# Fitting a minibinder to an ASCH domain protein

The target was an ASCH domain-containing protein from Bacillota, possibly a single domain of it. Its site combined a helical surface rich in small and acidic side chains with a neighbouring region of strands and loops offering aromatic rings and open backbone groups.

Target sequence: MTGEMMWEAYCCKTNTNRNARHDIWKFCGGGAVADKLANLVLAGIKTATASTKLAYELGGENLPEVGTYSVILFDNEEAACIIRDTKVSVVPFNQVSADHAFKEGEDNRSLNKWREVHRRAFTPDYEAAGLDFDEKGDCVLEEFEVVYR

Starting minibinder, 69 residues: SEEEEIIEEKMKRLEELGFSEKQMKIAKKYLEKIIKNSKKKNGKIDREKIEKYFNYLVKILANPSYRRI

In silico complex, binder last:
Amino acid sequence: MTGEMMWEAYCCKTNTNRNARHDIWKFCGGGAVADKLANLVLAGIKTATASTKLAYELGGENLPEVGTYSVILFDNEEAACIIRDTKVSVVPFNQVSADHAFKEGEDNRSLNKWREVHRRAFTPDYEAAGLDFDEKGDCVLEEFEVVYR
Amino acid sequence: SEEEEIIEEKMKRLEELGFSEKQMKIAKKYLEKIIKNSKKKNGKIDREKIEKYFNYLVKILANPSYRRI
Repeated sequence: MTGEMMWEAYCCKTNTNRNARHDIWKFCGGGAVADKLANLVLAGIKTATASTKLAYELGGENLPEVGTYSVILFDNEEAACIIRDTKVSVVPFNQVSADHAFKEGEDNRSLNKWREVHRRAFTPDYEAAGLDFDEKGDCVLEEFEVVYR
Repeated sequence: SEEEEIIEEKMKRLEELGFSEKQMKIAKKYLEKIIKNSKKKNGKIDREKIEKYFNYLVKILANPSYRRI
């Protein structure tokens, strides 16, 4: 099932407005990690995600809001599930909490490992803007629930 | 100049890929910053670094949601 097919099925089943804000995407932009993270969401282990605020600025898009839907894809473009944001915050990288790192459900779920991984993963966003990674740079933190699978 | 040639080349590639005028304006702004920050110690332009960073910029322009971890 494609992401658009899953969105339509969800809207039909729940009588949700098809014009409700929704994004269709893969964790980390794809690859084996996209499948790994999608499966953590389906298992109820991953209930949060993070991105740079800079990526939204570069893309010219508004930040997500509480109630924003996302259709999560596997690397092969098949829809895995639909999530709905329950909390959105903007937090400097060096102020991201251990609680958020735990909710992301990745690796050993520790803040130290979260920082190591995300410093490396976020650096390309800064480099695309002609900048070095910034420990005080804003992160967009989202918590979410699975609403369709 | 070499900088102007790189900008013209990259902007032509974006146009051929079908990016909008708005996306092209954003891309040009950040491409200029990429070039400024991609000079070698001897002051010469680091084309390999520019290519790498510009490719990240193009990916973000095409799908900013792609950057969720």

The binder's second and third helices lay against the target around Leu58 and Ala128, while its C-terminal tail ran past target Trp25 and Cys28 toward His118. All structures and binding effects here were computed, and none was measured. Each variant was made from, and compared with, the best design so far, called the incumbent.

## 1. R68Q

The predicted outcome of R68Q was essentially no change in binding. Binder Arg68, in the tail, had formed salt bridges with target Asp23 and Glu142, whereas glutamine only grazed the site. The contacts did not explain why this cost so little. The starting design remained the incumbent.

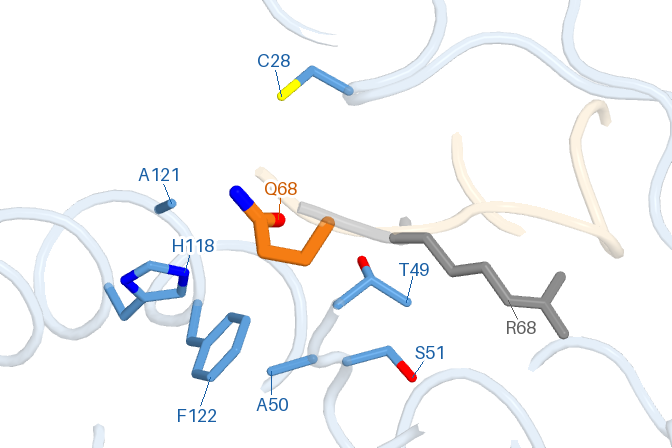
R68Q near target Cys28 and Thr49, with the old side chain gray, the new one orange and target residues blue. Here and below, any dashes link polar atoms that lie close in one sampled model; only those that persist from model to model count as bonds in the text.

## 2. S65R

Relative to the incumbent, S65R made the modelled interaction stronger. The tail's serine had rested against target Trp25. Arginine kept that contact and added salt bridges to target Asp23 and Glu61, so its longer reach probably helped. S65R was carried forward.

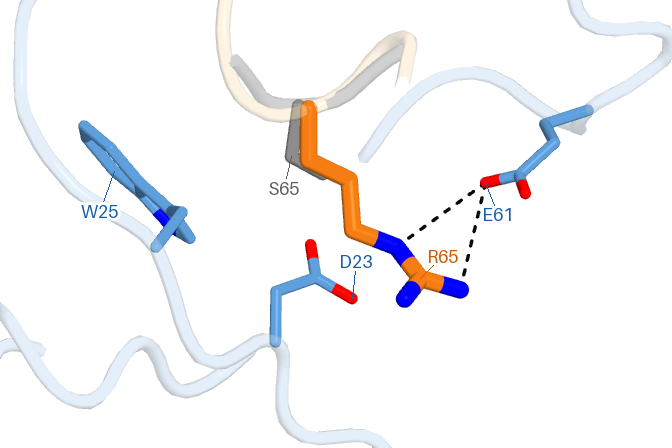
S65R beside target Asp23, Trp25 and Glu61.

## 3. I26K and I60N

With I26K and I60N, estimated affinity fell far below the incumbent's. Both isoleucines, on the second and third helices respectively, had touched target Leu58, and the variant could not be placed reliably. Polar side chains plausibly suited that hydrophobic patch poorly, though neither replacement was tested alone.

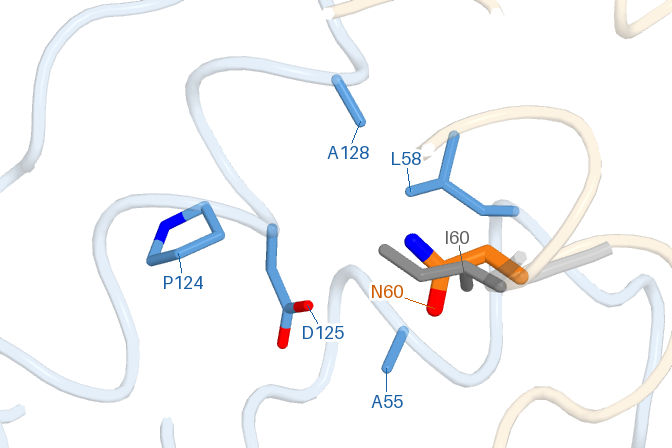
I60N with target Ala55, Leu58 and Asp125.

## 4. Y53F, Y56M, L57N and I60V

With Y53F, Y56M, L57N and I60V, predicted binding deteriorated sharply. These third-helix positions had covered target Leu58, Pro124 and Ala128, with binder Tyr53 hydrogen-bonding to target Glu127. No convincing complex emerged, perhaps because so much of one face changed at once.

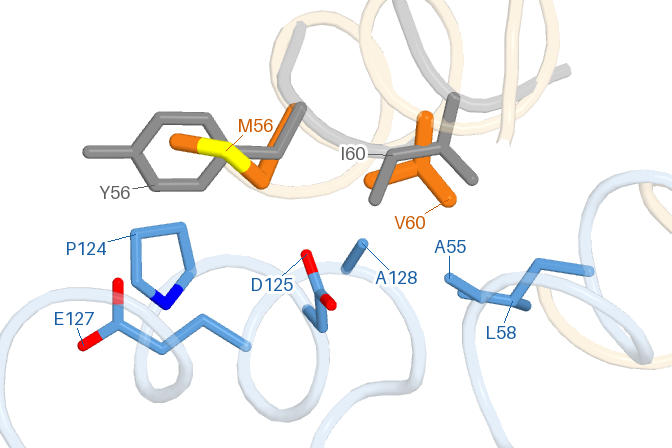
I60V and Y56M near target Leu58, Pro124 and Glu127.

## 5. I26Y and R68L

Modelling suggested that I26Y with R68L severely hindered recognition. A bulky ring replaced the isoleucine beside target Leu58, and leucine could not reproduce the tail arginine's salt bridges. The binder's placement became uncertain, leaving the cause unresolved.

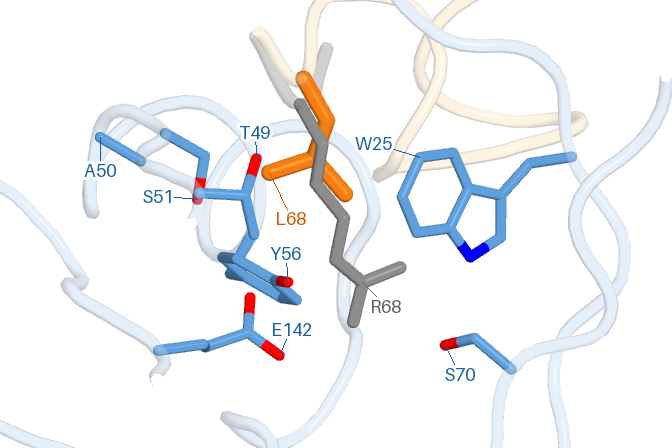
R68L with target Trp25, Thr49 and Glu142.

## 6. Y66N and I69V

As far as predicted binding went, Y66N with I69V was highly beneficial. Binder Asn66 kept the tyrosine's backbone hydrogen bond to target Gly29 and added bonds to the backbone of target Lys26 and Cys28. The binder's terminal Val69 retained isoleucine's backbone bonds and its packing against target Cys28, His118 and Phe122, but not Ala121.

Smaller side chains may have let the tail settle along the target's loop, although the credit could not be divided. Both replacements were kept.

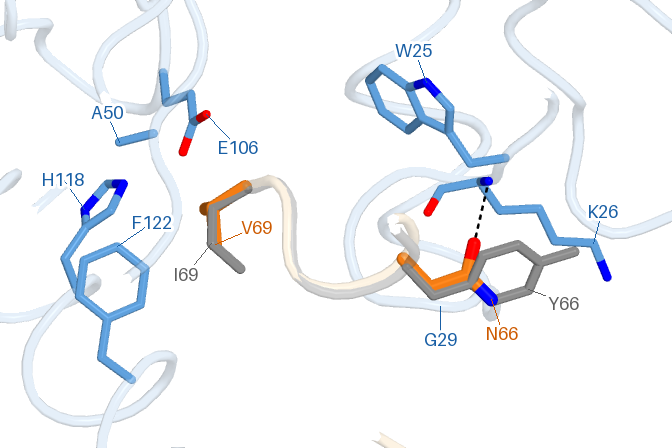
Y66N and I69V among target Lys26, Gly29, His118 and Phe122.

## 7. Y56W, L57F, I60Y and R68F

The computed result of Y56W, L57F, I60Y and R68F was a large loss in binding. The old third-helix residues had fitted against target Ala55, Leu58, Pro124 and Ala128, and the tail arginine against Trp25. The aromatic set gave no dependable bound arrangement, possibly through crowding.

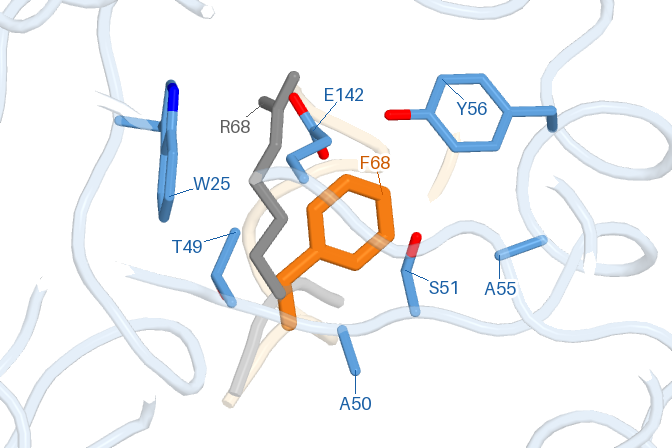
R68F near target Trp25, Tyr56 and Glu142.

## 8. K33R

K33R left the modelled interaction neither stronger nor weaker. On the second helix, lysine had skimmed target Ala129 and Gly130. Arginine lay against target Gly130 and Leu131, but binder Lys22 lost its hydrogen bond to target Gly60. Lysine stayed.

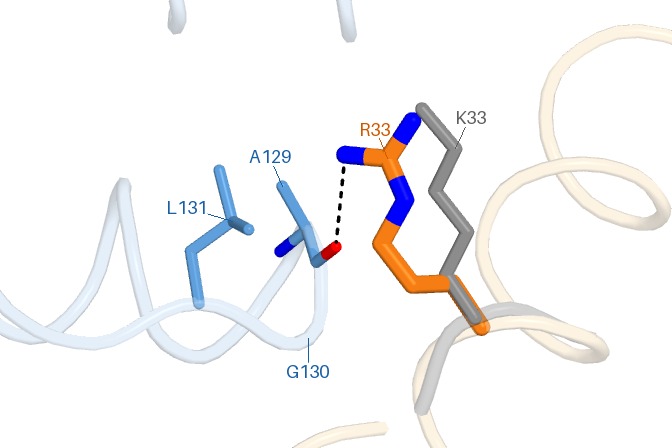
K33R beside target Ala129, Gly130 and Leu131.

## 9. R67M

The R67M variant's affinity was estimated to be lower than the incumbent's. The tail's Arg67 had made a salt bridge with target Asp125 and a hydrogen bond to the backbone of target Ala121. Methionine kept only the contact with target Ala55, and third-helix contacts shifted. The lost polar interactions were the likely cost.

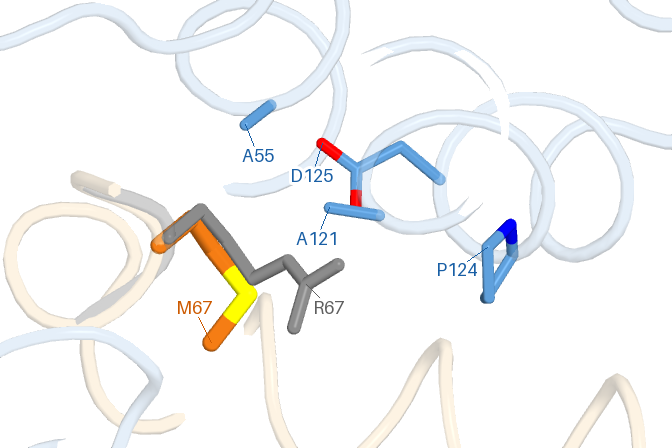
R67M with target Ala55, Ala121 and Asp125.

## 10. I60H

Predicted binding deteriorated greatly with I60H. Isoleucine had sat against target Ala55, Leu58 and Asp125. Histidine gave up the first of these, reached target Ala128 and hydrogen-bonded to Asp125. A new bond apparently could not compensate for putting a flat, polar ring where a branched hydrocarbon had fitted.

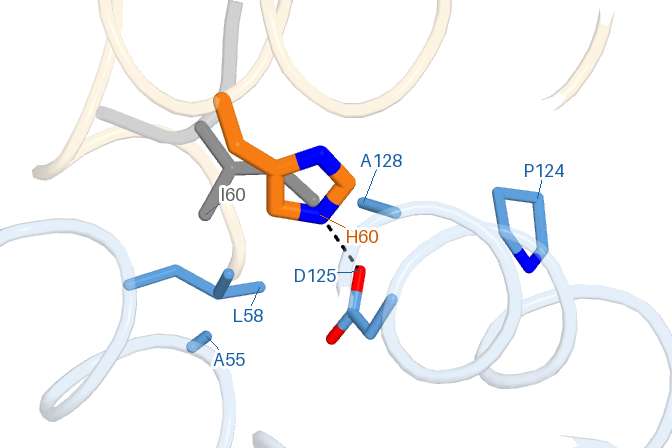
I60H among target Ala55, Leu58, Asp125 and Ala128.

## 11. Y30F

The model suggested that Y30F hardly affected recognition. Either ring on the second helix contacted target Leu58 and Ala129, so the hydroxyl seemed dispensable. The incumbent kept tyrosine.

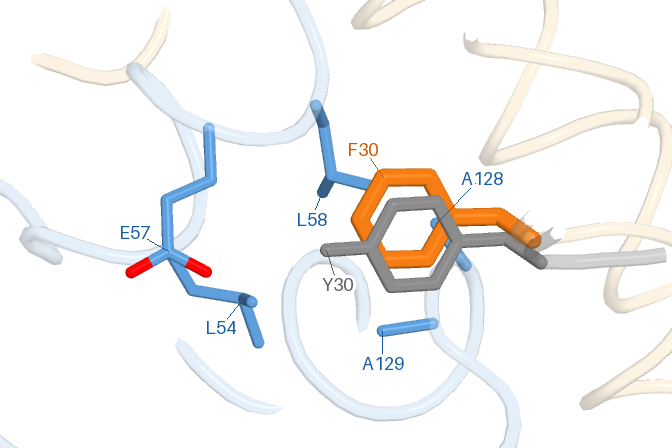
Y30F beside target Leu58 and Ala129.

## 12. R65W

For predicted binding, R65W was about neutral. Tryptophan covered target Asp23, Trp25 and Glu61 as arginine had, trading the Glu61 salt bridge for a hydrogen bond to Asp23. Size and hydrogen bonding may therefore have mattered more than positive charge. Arginine was retained.

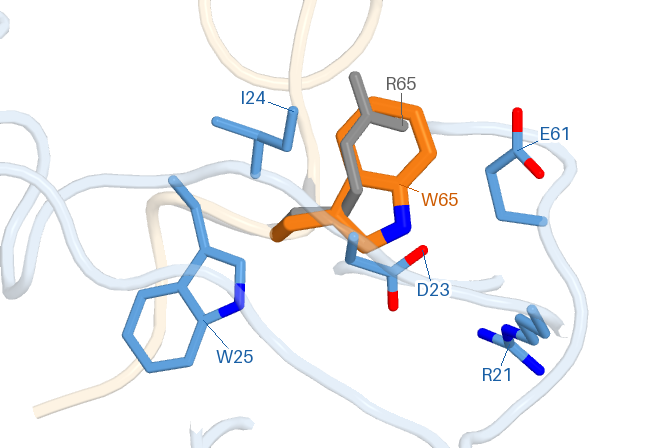
R65W with target Asp23, Trp25 and Glu61.

## 13. K52R

K52R brought no real change in computed binding. This third-helix lysine had only brushed target Glu127, and arginine found no lasting partner, as might be expected at the interface's edge. It was not adopted.

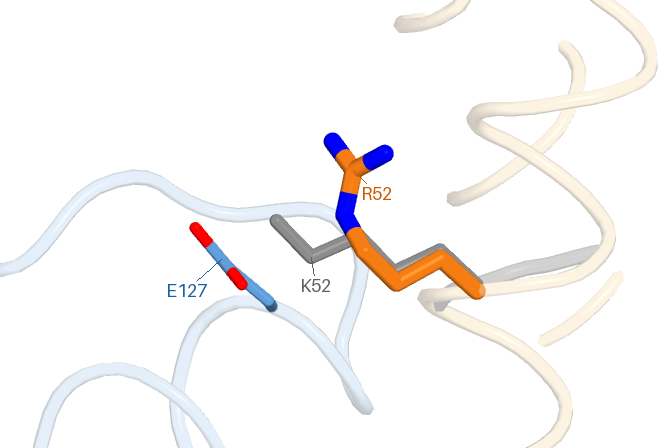
K52R near target Glu127.

## 14. K22H, Y53S, N66Y and R67I

Together, K22H, Y53S, N66Y and R67I made the predicted interaction much weaker. On the binder's helices, His22 and Ser53 lost hydrogen bonds to target Gly60 and Glu127, respectively. In its tail, Tyr66 gave up the bonds to target Lys26 and Cys28, and Ile67 lost the salt bridge to target Asp125. Stripping these polar contacts probably did the damage, with each replacement's share unknown.

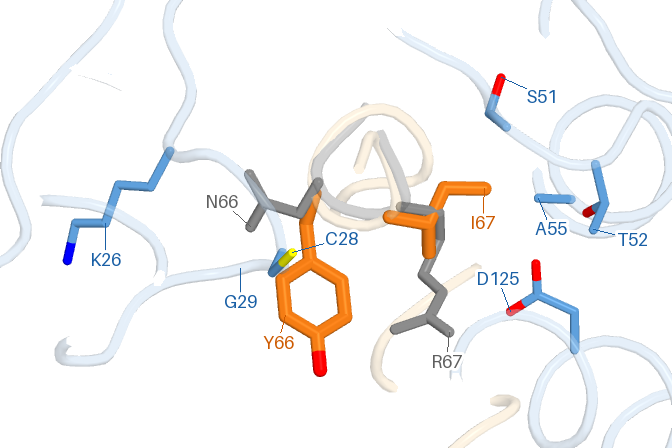
R67I and N66Y with target Lys26, Cys28, Gly29 and Asp125.

## 15. I34F

Estimated affinity for the I34F variant was far below the incumbent's. The second-helix isoleucine had rested on target Ala128, but phenylalanine made no consistent contact. Binder Asn37 and Tyr53 also lost their hydrogen bonds to target Gly130 and Glu127, suggesting that the ring disturbed how both helices sat.

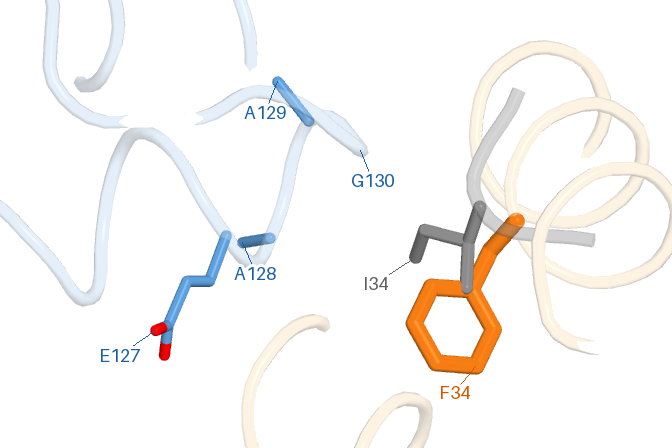
I34F near target Glu127, Ala128 and Gly130.

## 16. Q23K, E32L, N37K and R68T

With Q23K, E32L, N37K and R68T, predicted binding improved over the incumbent. On the second helix, Lys23 replaced an unengaged glutamine, bonding to the backbone of target Gly59 and pairing with target Glu61. Binder Lys37 exchanged a hydrogen bond to target Gly130 for a salt bridge with target Asp132. Binder position 32 stayed out of the interface.

In the tail, Thr68 kept contacts with target Trp25, Cys28 and Thr49, while binder Arg65 took over the salt bridges to target Asp23 and Glu142. Better charge matching was a plausible explanation, though no replacement was isolated. All four were carried forward.

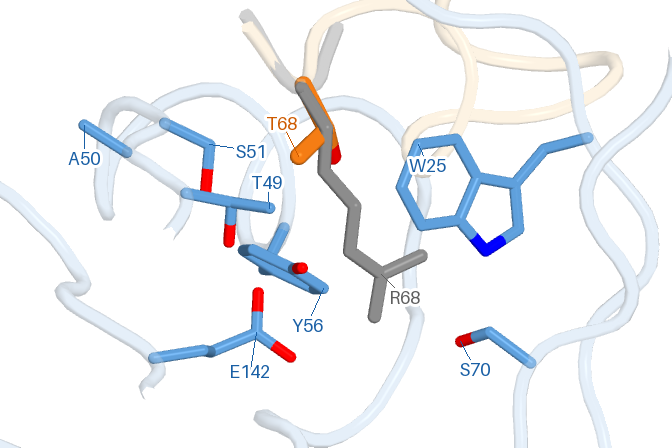
R68T among target Trp25, Thr49 and Glu142.

## 17. L61R

Modelling indicated that L61R strongly hindered recognition. The third-helix leucine had only lightly touched target Leu58 and Gly59, and arginine held no contact. However, binder Lys22, Ile34 and Lys37 all lost packing against the target, so leucine may have helped position the helices.

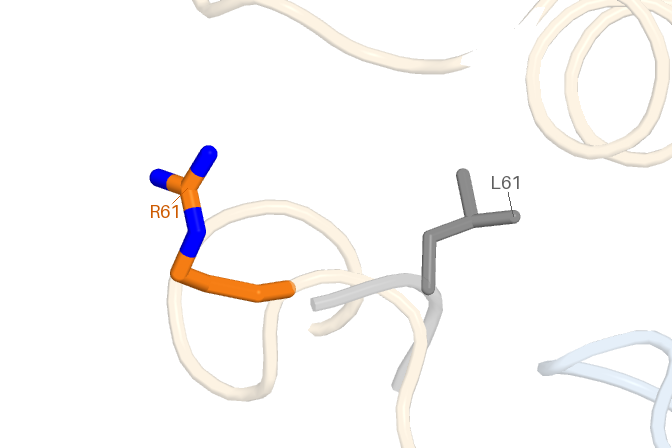
L61R with the old binder laid onto the new pose and no target residue close enough to draw.

## 18. K23E, Y53A, R65E and V69I

For predicted binding, combining K23E, Y53A, R65E and V69I was detrimental. Binder Glu23 lost the lysine's links to target Gly59 and Glu61, and binder Glu65 put negative charge near target Asp23 and Glu61. Binder Ala53 scarcely reached target Glu127, while Ile69 added contact with target Phe122. The charge reversals were likely contributors, but were not tested separately.

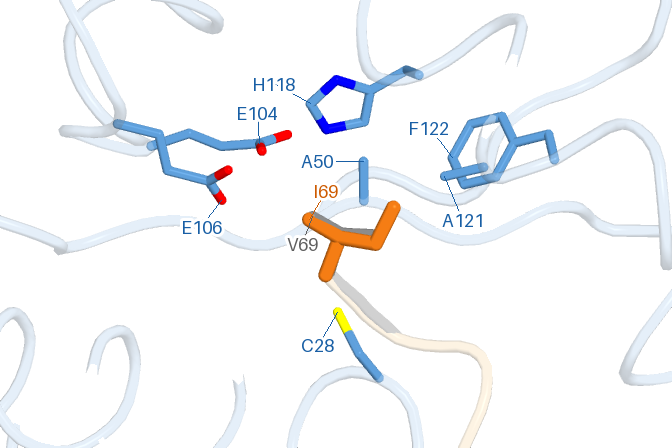
V69I with target Cys28, His118 and Phe122.

## The resulting design and what the target wanted

Variant 16 was the overall best, with far better predicted binding than the start. It carried Q23K, E32L, N37K, S65R, Y66N, R68T and I69V.

Final sequence: SEEEEIIEEKMKRLEELGFSEKKMKIAKKYLLKIIKKSKKKNGKIDREKIEKYFNYLVKILANPRNRTV

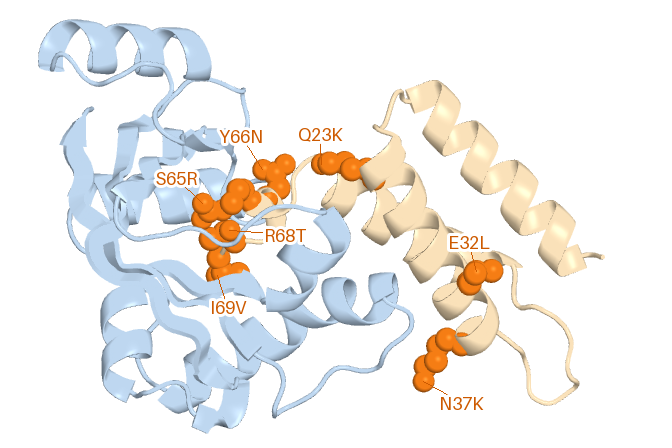
The final complex, with the target pale blue, the binder pale orange and side chains differing from the start as orange spheres.

On the binder's helices, the predictions favored a hydrophobic face over target Leu58 and Ala128: aliphatic Ile26, Ile34, Leu57 and Ile60, with tyrosine or phenylalanine at position 30. Binder Tyr53 and Tyr56 lay along target Glu127, and lysines at binder positions 23 and 37 met the flanking acids.

In the tail, they favored a large hydrogen-bond donor at 65, arginine at 67 facing target Asp125, and Asn66 together with Val69 along the target's backbone. Position 68 did not need arginine.

They disfavored histidine at binder position 60, phenylalanine at 34, arginine at 61 and methionine at 67. Combined replacements also argued, less specifically, against making the helical face more polar or much bulkier, and against placing acids opposite this acidic site.